Target, the TnpV protein from Lachnospiraceae: MYYPDLGLSEGTGYSIGKYGRLRRKYLQEERKEEDFRLFLNGELNEHLRRVDEACEQRMEVLIEQMMGRLGVTEQLKAENQMKWVGMTNNIRNLAEEIVVEEIVYQ

Starting antibody Fv, each chain numbered sequentially: VH: QVQLQQSGAELAKPGASVNLSCKASGYEALFLRNHWVKQRPGQGLEWIGYIYPIIDLTSYNQQFKDKATLTADKSSSTAYMQLSRLTYEDSSVYYCARKPEFNIYSGGGLNVWGTGTTVTVSS VL: DVLMTQIPLSLPVSLGDQASISCRSSQNLLSSRGDTRLEWYLQKPGQSPKLLIYKASDRFSGVPDRFSGSGSGTDFTLKISRVEAEDLGVYYCFQYRIGRRTFGSGTKLEIK

Nothing here is measured; every structure and effect is predicted.

## Candidate 1

Q: Light-chain Arg101, in CDR-L3, forms a salt bridge with target Glu101. Would R101Q bind better or worse?

A: Worse, by prediction, with no reliable pose. Neutral glutamine cannot form that bridge, so the charge probably matters.

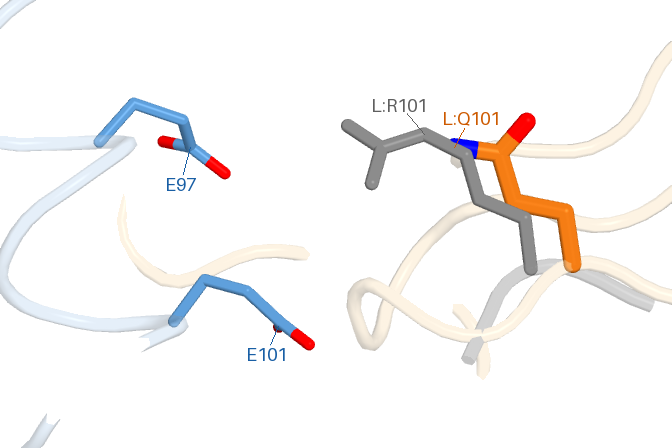
Light-chain R101Q near target Glu97 and Glu101, with the old side chain gray, the new orange and the target blue. Here and below, any dashes link polar atoms that lie close in one sampled model; the text counts only contacts that most of the models share.

## Candidate 2

Q: Heavy-chain Tyr50 and Phe102 graze target Ile98 and Asn90, respectively. Are Y50S and F102V together expected to increase affinity?

A: No; a large decrease is expected, and the pose is uncertain. The lost rings may have supported the binding loops.

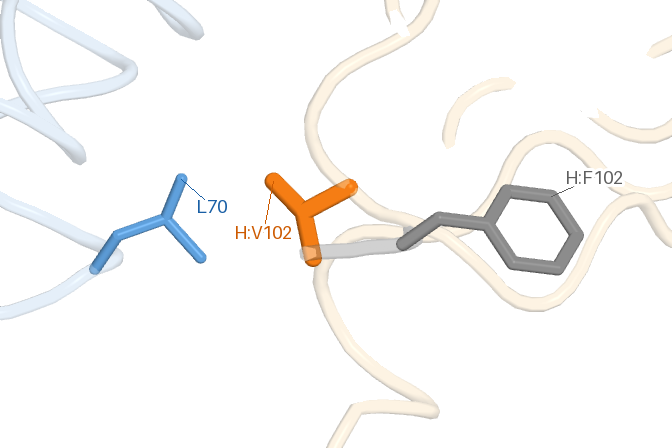
Heavy-chain F102V, overlaid on the parent's pose, near target Leu70.

## Candidate 3

Q: Heavy-chain Ala29 has no steady contact, while light-chain Arg33 hydrogen-bonds to target Asn93. A29S with R33D: keep or toss?

A: Toss; predicted binding worsens, with no dependable pose. Aspartate may be repelled by the target's nearby glutamates, though neither substitution is tested alone.

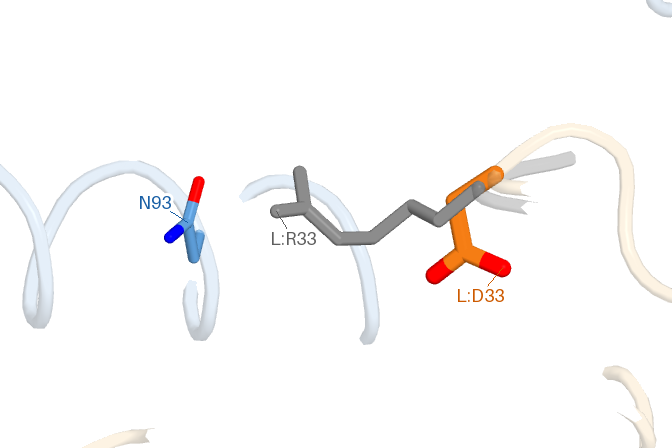
Light-chain R33D, overlaid on the parent's pose, near target Asn93.

## Candidate 4

Q: In CDR-H2, heavy-chain Tyr52 rests on target Leu94, and Ile54's backbone hydrogen-bonds to target Arg69. Might you tell me whether Y52K with I54P weakens binding?

A: Yes, it is predicted to be far weaker, and no clear pose emerges. Lysine brings charge to a hydrophobic patch, and proline may distort the loop.

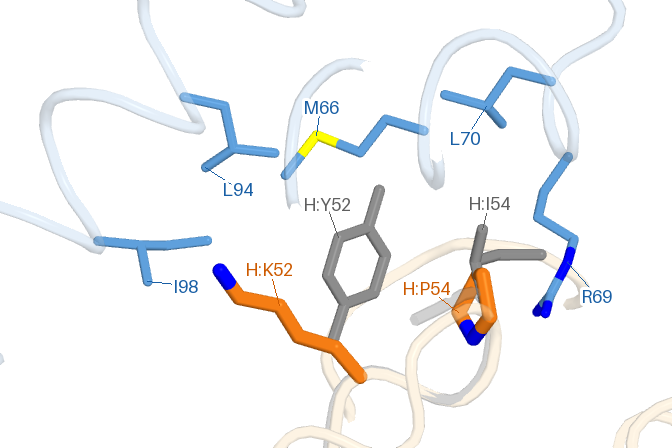
Heavy-chain Y52K and I54P, overlaid on the parent's pose, near target Arg69 and Leu94.

## Candidate 5

Q: Light-chain Arg37 and Arg101 pair with target Glu97 and Glu101, respectively. Does R37H with R101Y leave affinity intact?

A: No, predicted affinity drops, and placement is uncertain. Losing two positive charges opposite an acidic helix is the likely cause.

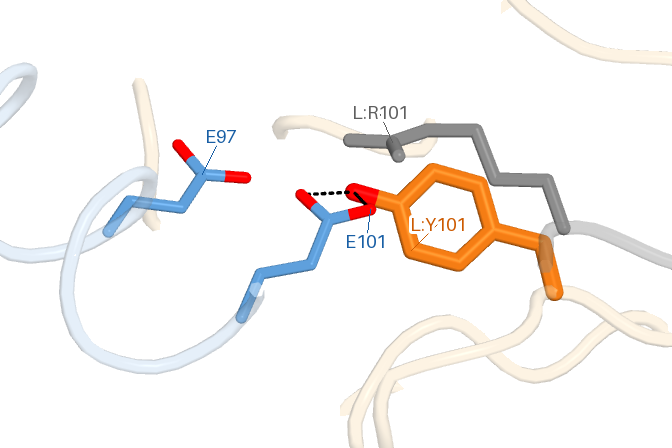
Light-chain R101Y near target Glu97 and Glu101.

## Candidate 6

Q: Heavy-chain Ile55 lies against target Gln65 and Met66, and light-chain Arg33 against target Asn93. Would ordering I55F with R33A give me a better binder?

A: No, a worse one is predicted. The pose shifts, phenylalanine retains only Met66, and alanine scarcely reaches Asn93. Either lost contact could contribute.

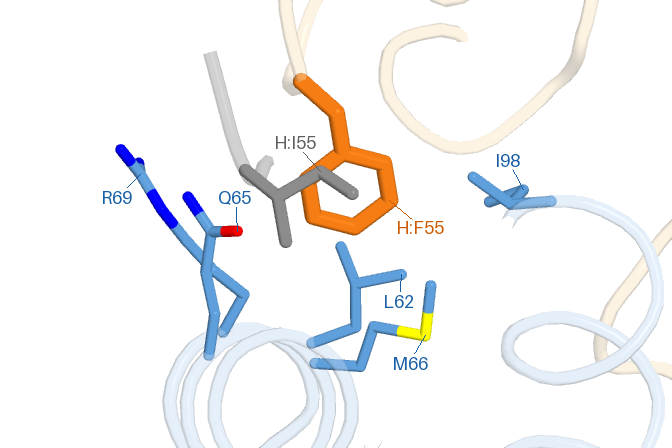
Heavy-chain I55F near target Gln65 and Met66.

## Candidate 7

Q: Heavy-chain Phe102 brushes target Asn90, and light-chain Arg101 pairs with target Glu101. Would F102L with R101T bind better or worse?

A: Worse than the parent, as modelled, without a trustworthy pose. As in candidate 1, the missing charge may be enough.

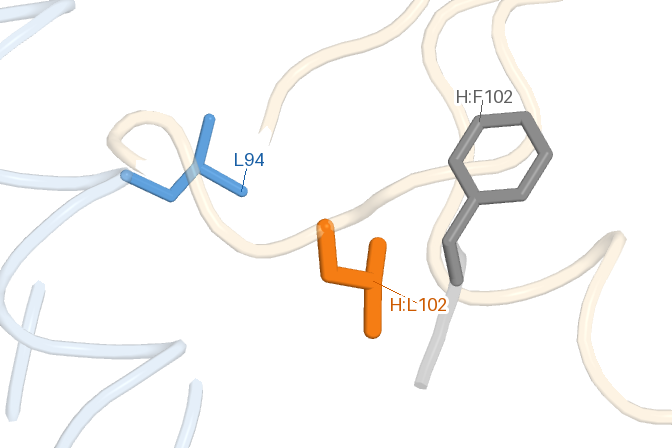
Heavy-chain F102L, overlaid on the parent's pose, near target Leu94.

## Candidate 8

Q: Heavy-chain Ile54 touches target Arg69 and hydrogen-bonds to it through the backbone. Is I54L expected to increase affinity?

A: Yes, an increase is expected, and this becomes the parent. Leucine keeps both interactions and adds target Met66 and Leu70. Branching farther from the backbone apparently fits this hydrophobic patch better.

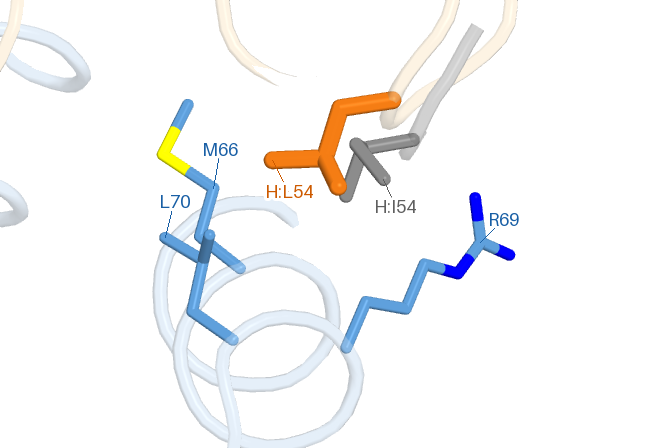
Heavy-chain I54L with target Met66, Arg69 and Leu70.

## Candidate 9

Q: Heavy-chain Phe102 now nestles against target Leu70, Asn90, Ile91 and Leu94, while light-chain Arg97 hydrogen-bonds to target Tyr105. F102V with R97W: keep or toss?

A: Toss; computed binding worsens greatly. The pose moves, and valine holds only Asn90. Tryptophan meets target Tyr26, Glu30 and Tyr105 but lacks the hydrogen bond. Both losses may matter.

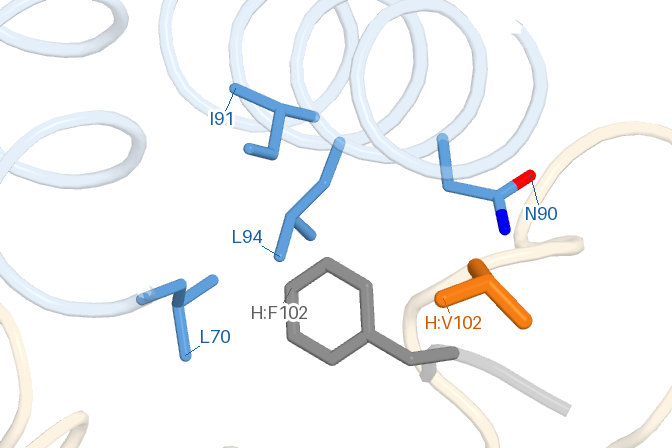
Heavy-chain F102V near target Leu70, Asn90, Ile91 and Leu94.

## Candidate 10

Q: Heavy-chain Leu54 covers target Met66, Arg69 and Leu70, and light-chain Arg97 bonds to target Tyr105. I wonder, does L54F with R97M make a weaker binder?

A: Yes, a much weaker one is predicted, with no settled pose. The ring may be too bulky, and methionine lacks arginine's charge and hydrogen-bond donors.

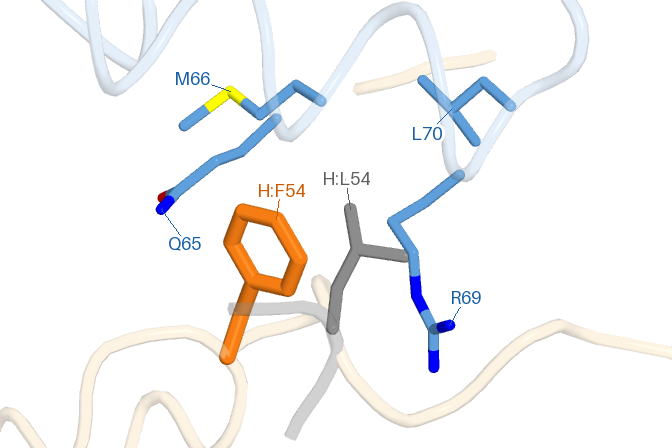
Heavy-chain L54F near target Met66, Arg69 and Leu70.

## Candidate 11

Q: Heavy-chain Phe31 contacts target Leu70, and light-chain Gly99 skims target Glu101. Does F31L with G99K leave affinity unchanged?

A: No, predicted affinity increases, and both are carried forward. Leucine only grazes Leu70, but lysine lies along target Glu101 and Glu102, where positive charge plausibly helps. Heavy-chain Arg33 switches from target Glu97 to Glu101, and heavy-chain Asp56 gains a salt bridge to target Arg69. Neither substitution can be credited alone.

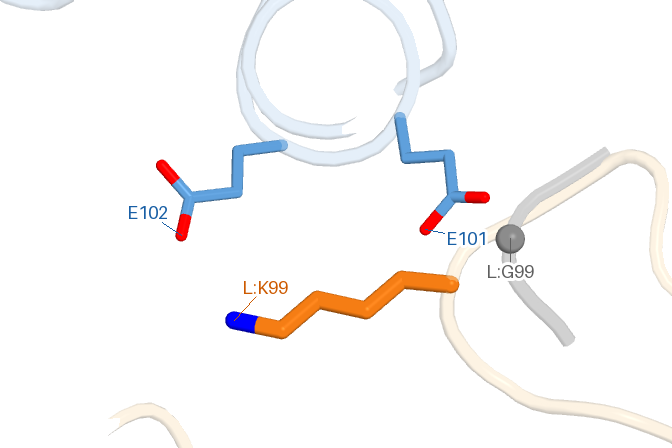
Light-chain G99K with target Glu101 and Glu102.

## Candidate 12

Q: Light-chain Arg97 now leans on target Tyr26 and Tyr105. Would ordering R97H give me a better binder?

A: No, a far worse one is predicted. Histidine hardly reaches Tyr105, and salt bridges rearrange elsewhere. Arginine's length and charge both seem suited to these rings and the neighbouring target glutamates.

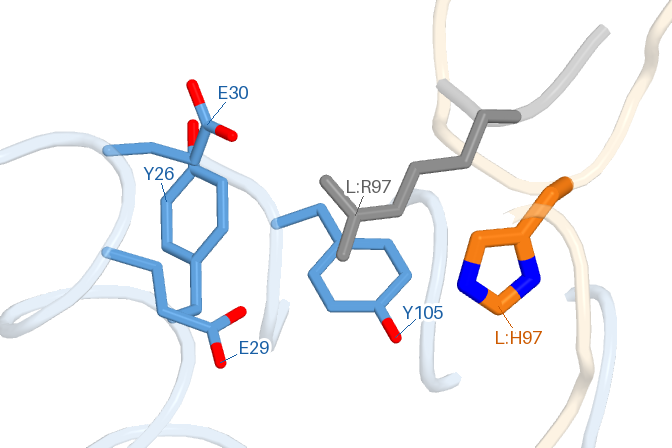
Light-chain R97H near target Tyr26, Glu29, Glu30 and Tyr105.

## Candidate 13

Q: Heavy-chain Tyr52 spans target Leu94 and Ile98, and light-chain Arg101 pairs with target Glu101. Would Y52M with R101L bind better or worse?

A: Worse, the prediction says. Methionine keeps only Ile98, and leucine forfeits the salt bridge. A new hydrogen bond from heavy-chain Tyr50 to target Glu101 apparently cannot compensate.

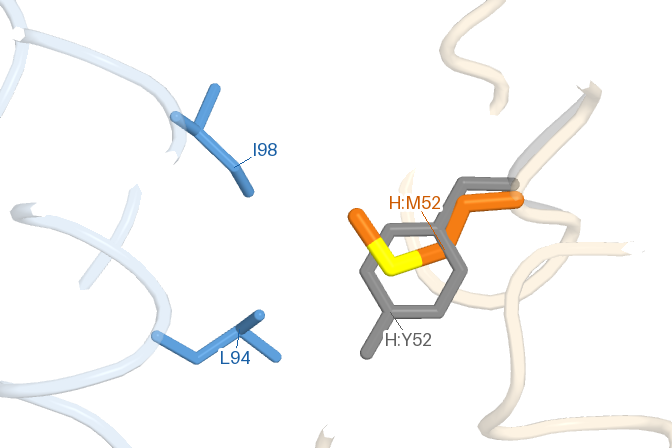
Heavy-chain Y52M near target Leu94 and Ile98.

## Candidate 14

Q: Heavy-chain Asp56 pairs with target Arg69, while light-chain Arg33 engages target Asn93, Glu96 and Glu97. Is D56E with R33Y expected to increase affinity?

A: No; a steep decrease is expected, and the pose is unresolved. Glutamate preserves charge whereas tyrosine gives up two salt bridges, making R33Y the likelier, though unproven, cause.

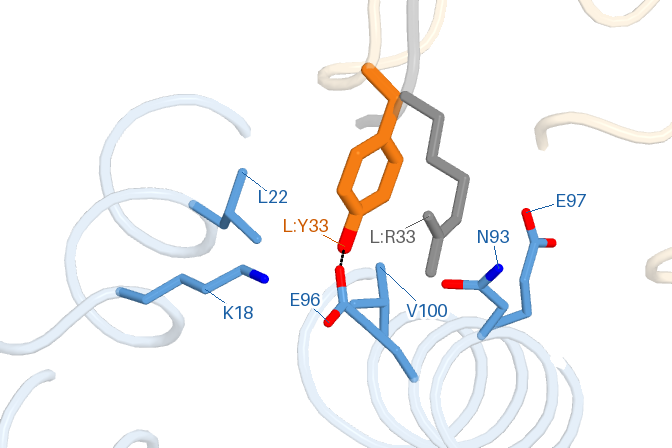
Light-chain R33Y near target Asn93, Glu96 and Glu97.

## Candidate 15

Q: Light-chain Ser32 touches target Leu22 and makes a backbone hydrogen bond to target Tyr105. Light-chain Lys99 contacts target Glu101 and Glu102. S32V with K99G: keep or toss?

A: Toss; modelled binding worsens. Valine keeps Leu22 without the hydrogen bond, and glycine barely meets Glu101. This fits a useful role for lysine, although valine may share the blame.

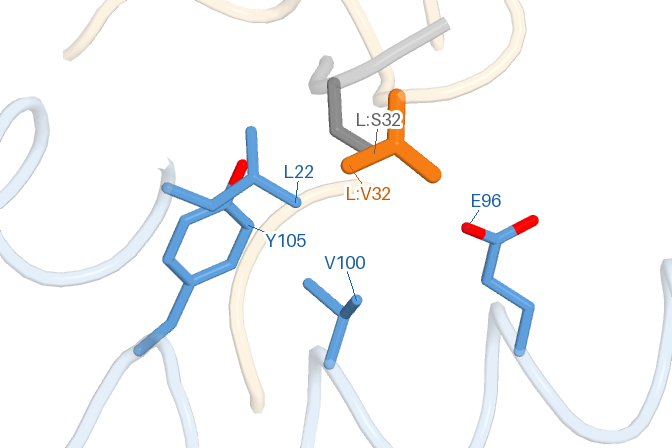
Light-chain S32V near target Leu22 and Tyr105.

## Candidate 16

Q: Light-chain Ser31 grazes target Tyr105, and light-chain Ile98 sits against it. Could you tell me whether S31Y with I98Y weakens binding?

A: Not weaker; it is predicted to be stronger, and becomes the parent. Both tyrosines contact target Tyr105, and Tyr31 also reaches target Val100. Heavy-chain Arg33 regains target Glu97, while light-chain Arg33 loosens on target Asn93. Broader aromatic packing probably helps, but each ring's share is unknown.

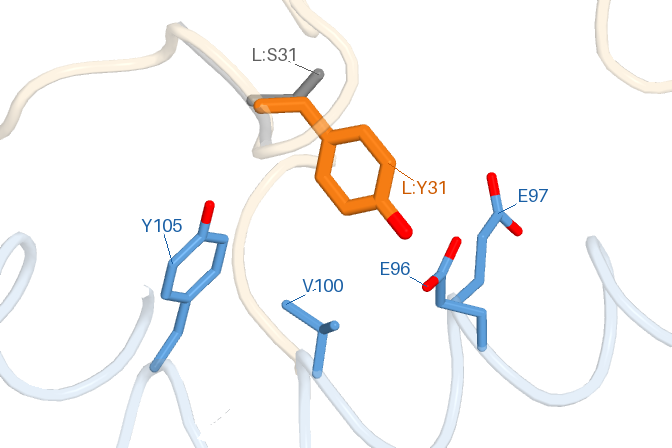
Light-chain S31Y near target Val100 and Tyr105.

## Candidate 17

Q: Heavy-chain Glu101, in CDR-H3, touches target Leu94 and sits near the like-charged target Glu97. Does E101F leave affinity intact?

A: No, computed affinity drops, even with the repulsion removed. Phenylalanine contacts target Leu70 and Leu94, but heavy-chain Phe102 loses Leu70. The two rings may compete for space.

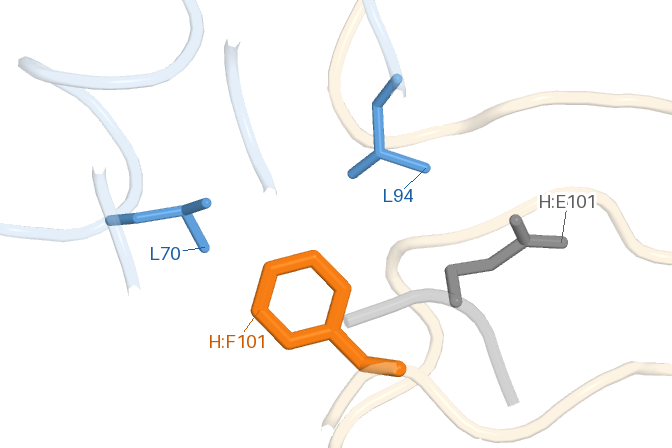
Heavy-chain E101F near target Leu70 and Leu94.

## What the target wants

Candidate 16 is the best design, with a confidently modelled interface and predicted binding far better than the start's. It carries heavy-chain F31L and I54L and light-chain S31Y, I98Y and G99K.

Final sequence: VH: QVQLQQSGAELAKPGASVNLSCKASGYEALLLRNHWVKQRPGQGLEWIGYIYPLIDLTSYNQQFKDKATLTADKSSSTAYMQLSRLTYEDSSVYYCARKPEFNIYSGGGLNVWGTGTTVTVSS VL: DVLMTQIPLSLPVSLGDQASISCRSSQNLLYSRGDTRLEWYLQKPGQSPKLLIYKASDRFSGVPDRFSGSGSGTDFTLKISRVEAEDLGVYYCFQYRYKRRTFGSGTKLEIK

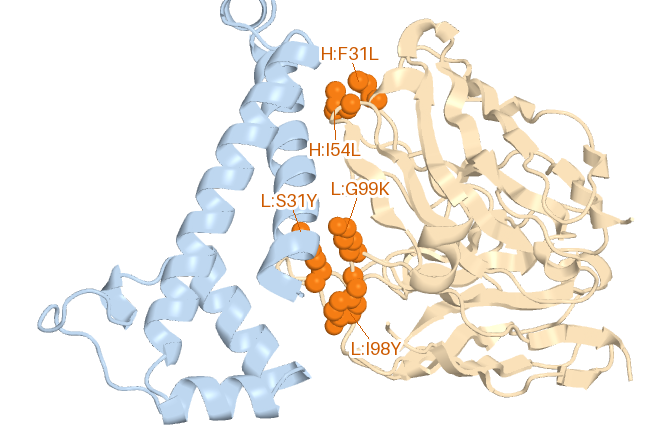
The final complex, with the target pale blue, the binder pale orange and substituted side chains as orange spheres.

The predictions favor positive charge facing the target's Glu96, Glu97 and Glu101, supplied by light-chain Arg33, Arg37 and Arg101 and heavy-chain Arg33, with light-chain Lys99 probably helping. Around target Tyr105 they favor light-chain Arg97, together with tyrosines at light-chain 31 and 98.

On the hydrophobic patch of target Met66, Leu70, Leu94 and Ile98, they favor a close fit from the heavy chain: leucine at 54, alongside the original Ile55, Tyr52 and Phe102. Heavy-chain Asp56 complements target Arg69 at its edge.

They disfavor replacing the light-chain arginines, shrinking the heavy-chain aromatics at 52 and 102, or adding rings at heavy-chain 54, 55 or 101. Much of this rests on paired substitutions; the clearest evidence concerns heavy-chain 54 and 101 and light-chain 97 and 101, each changed alone.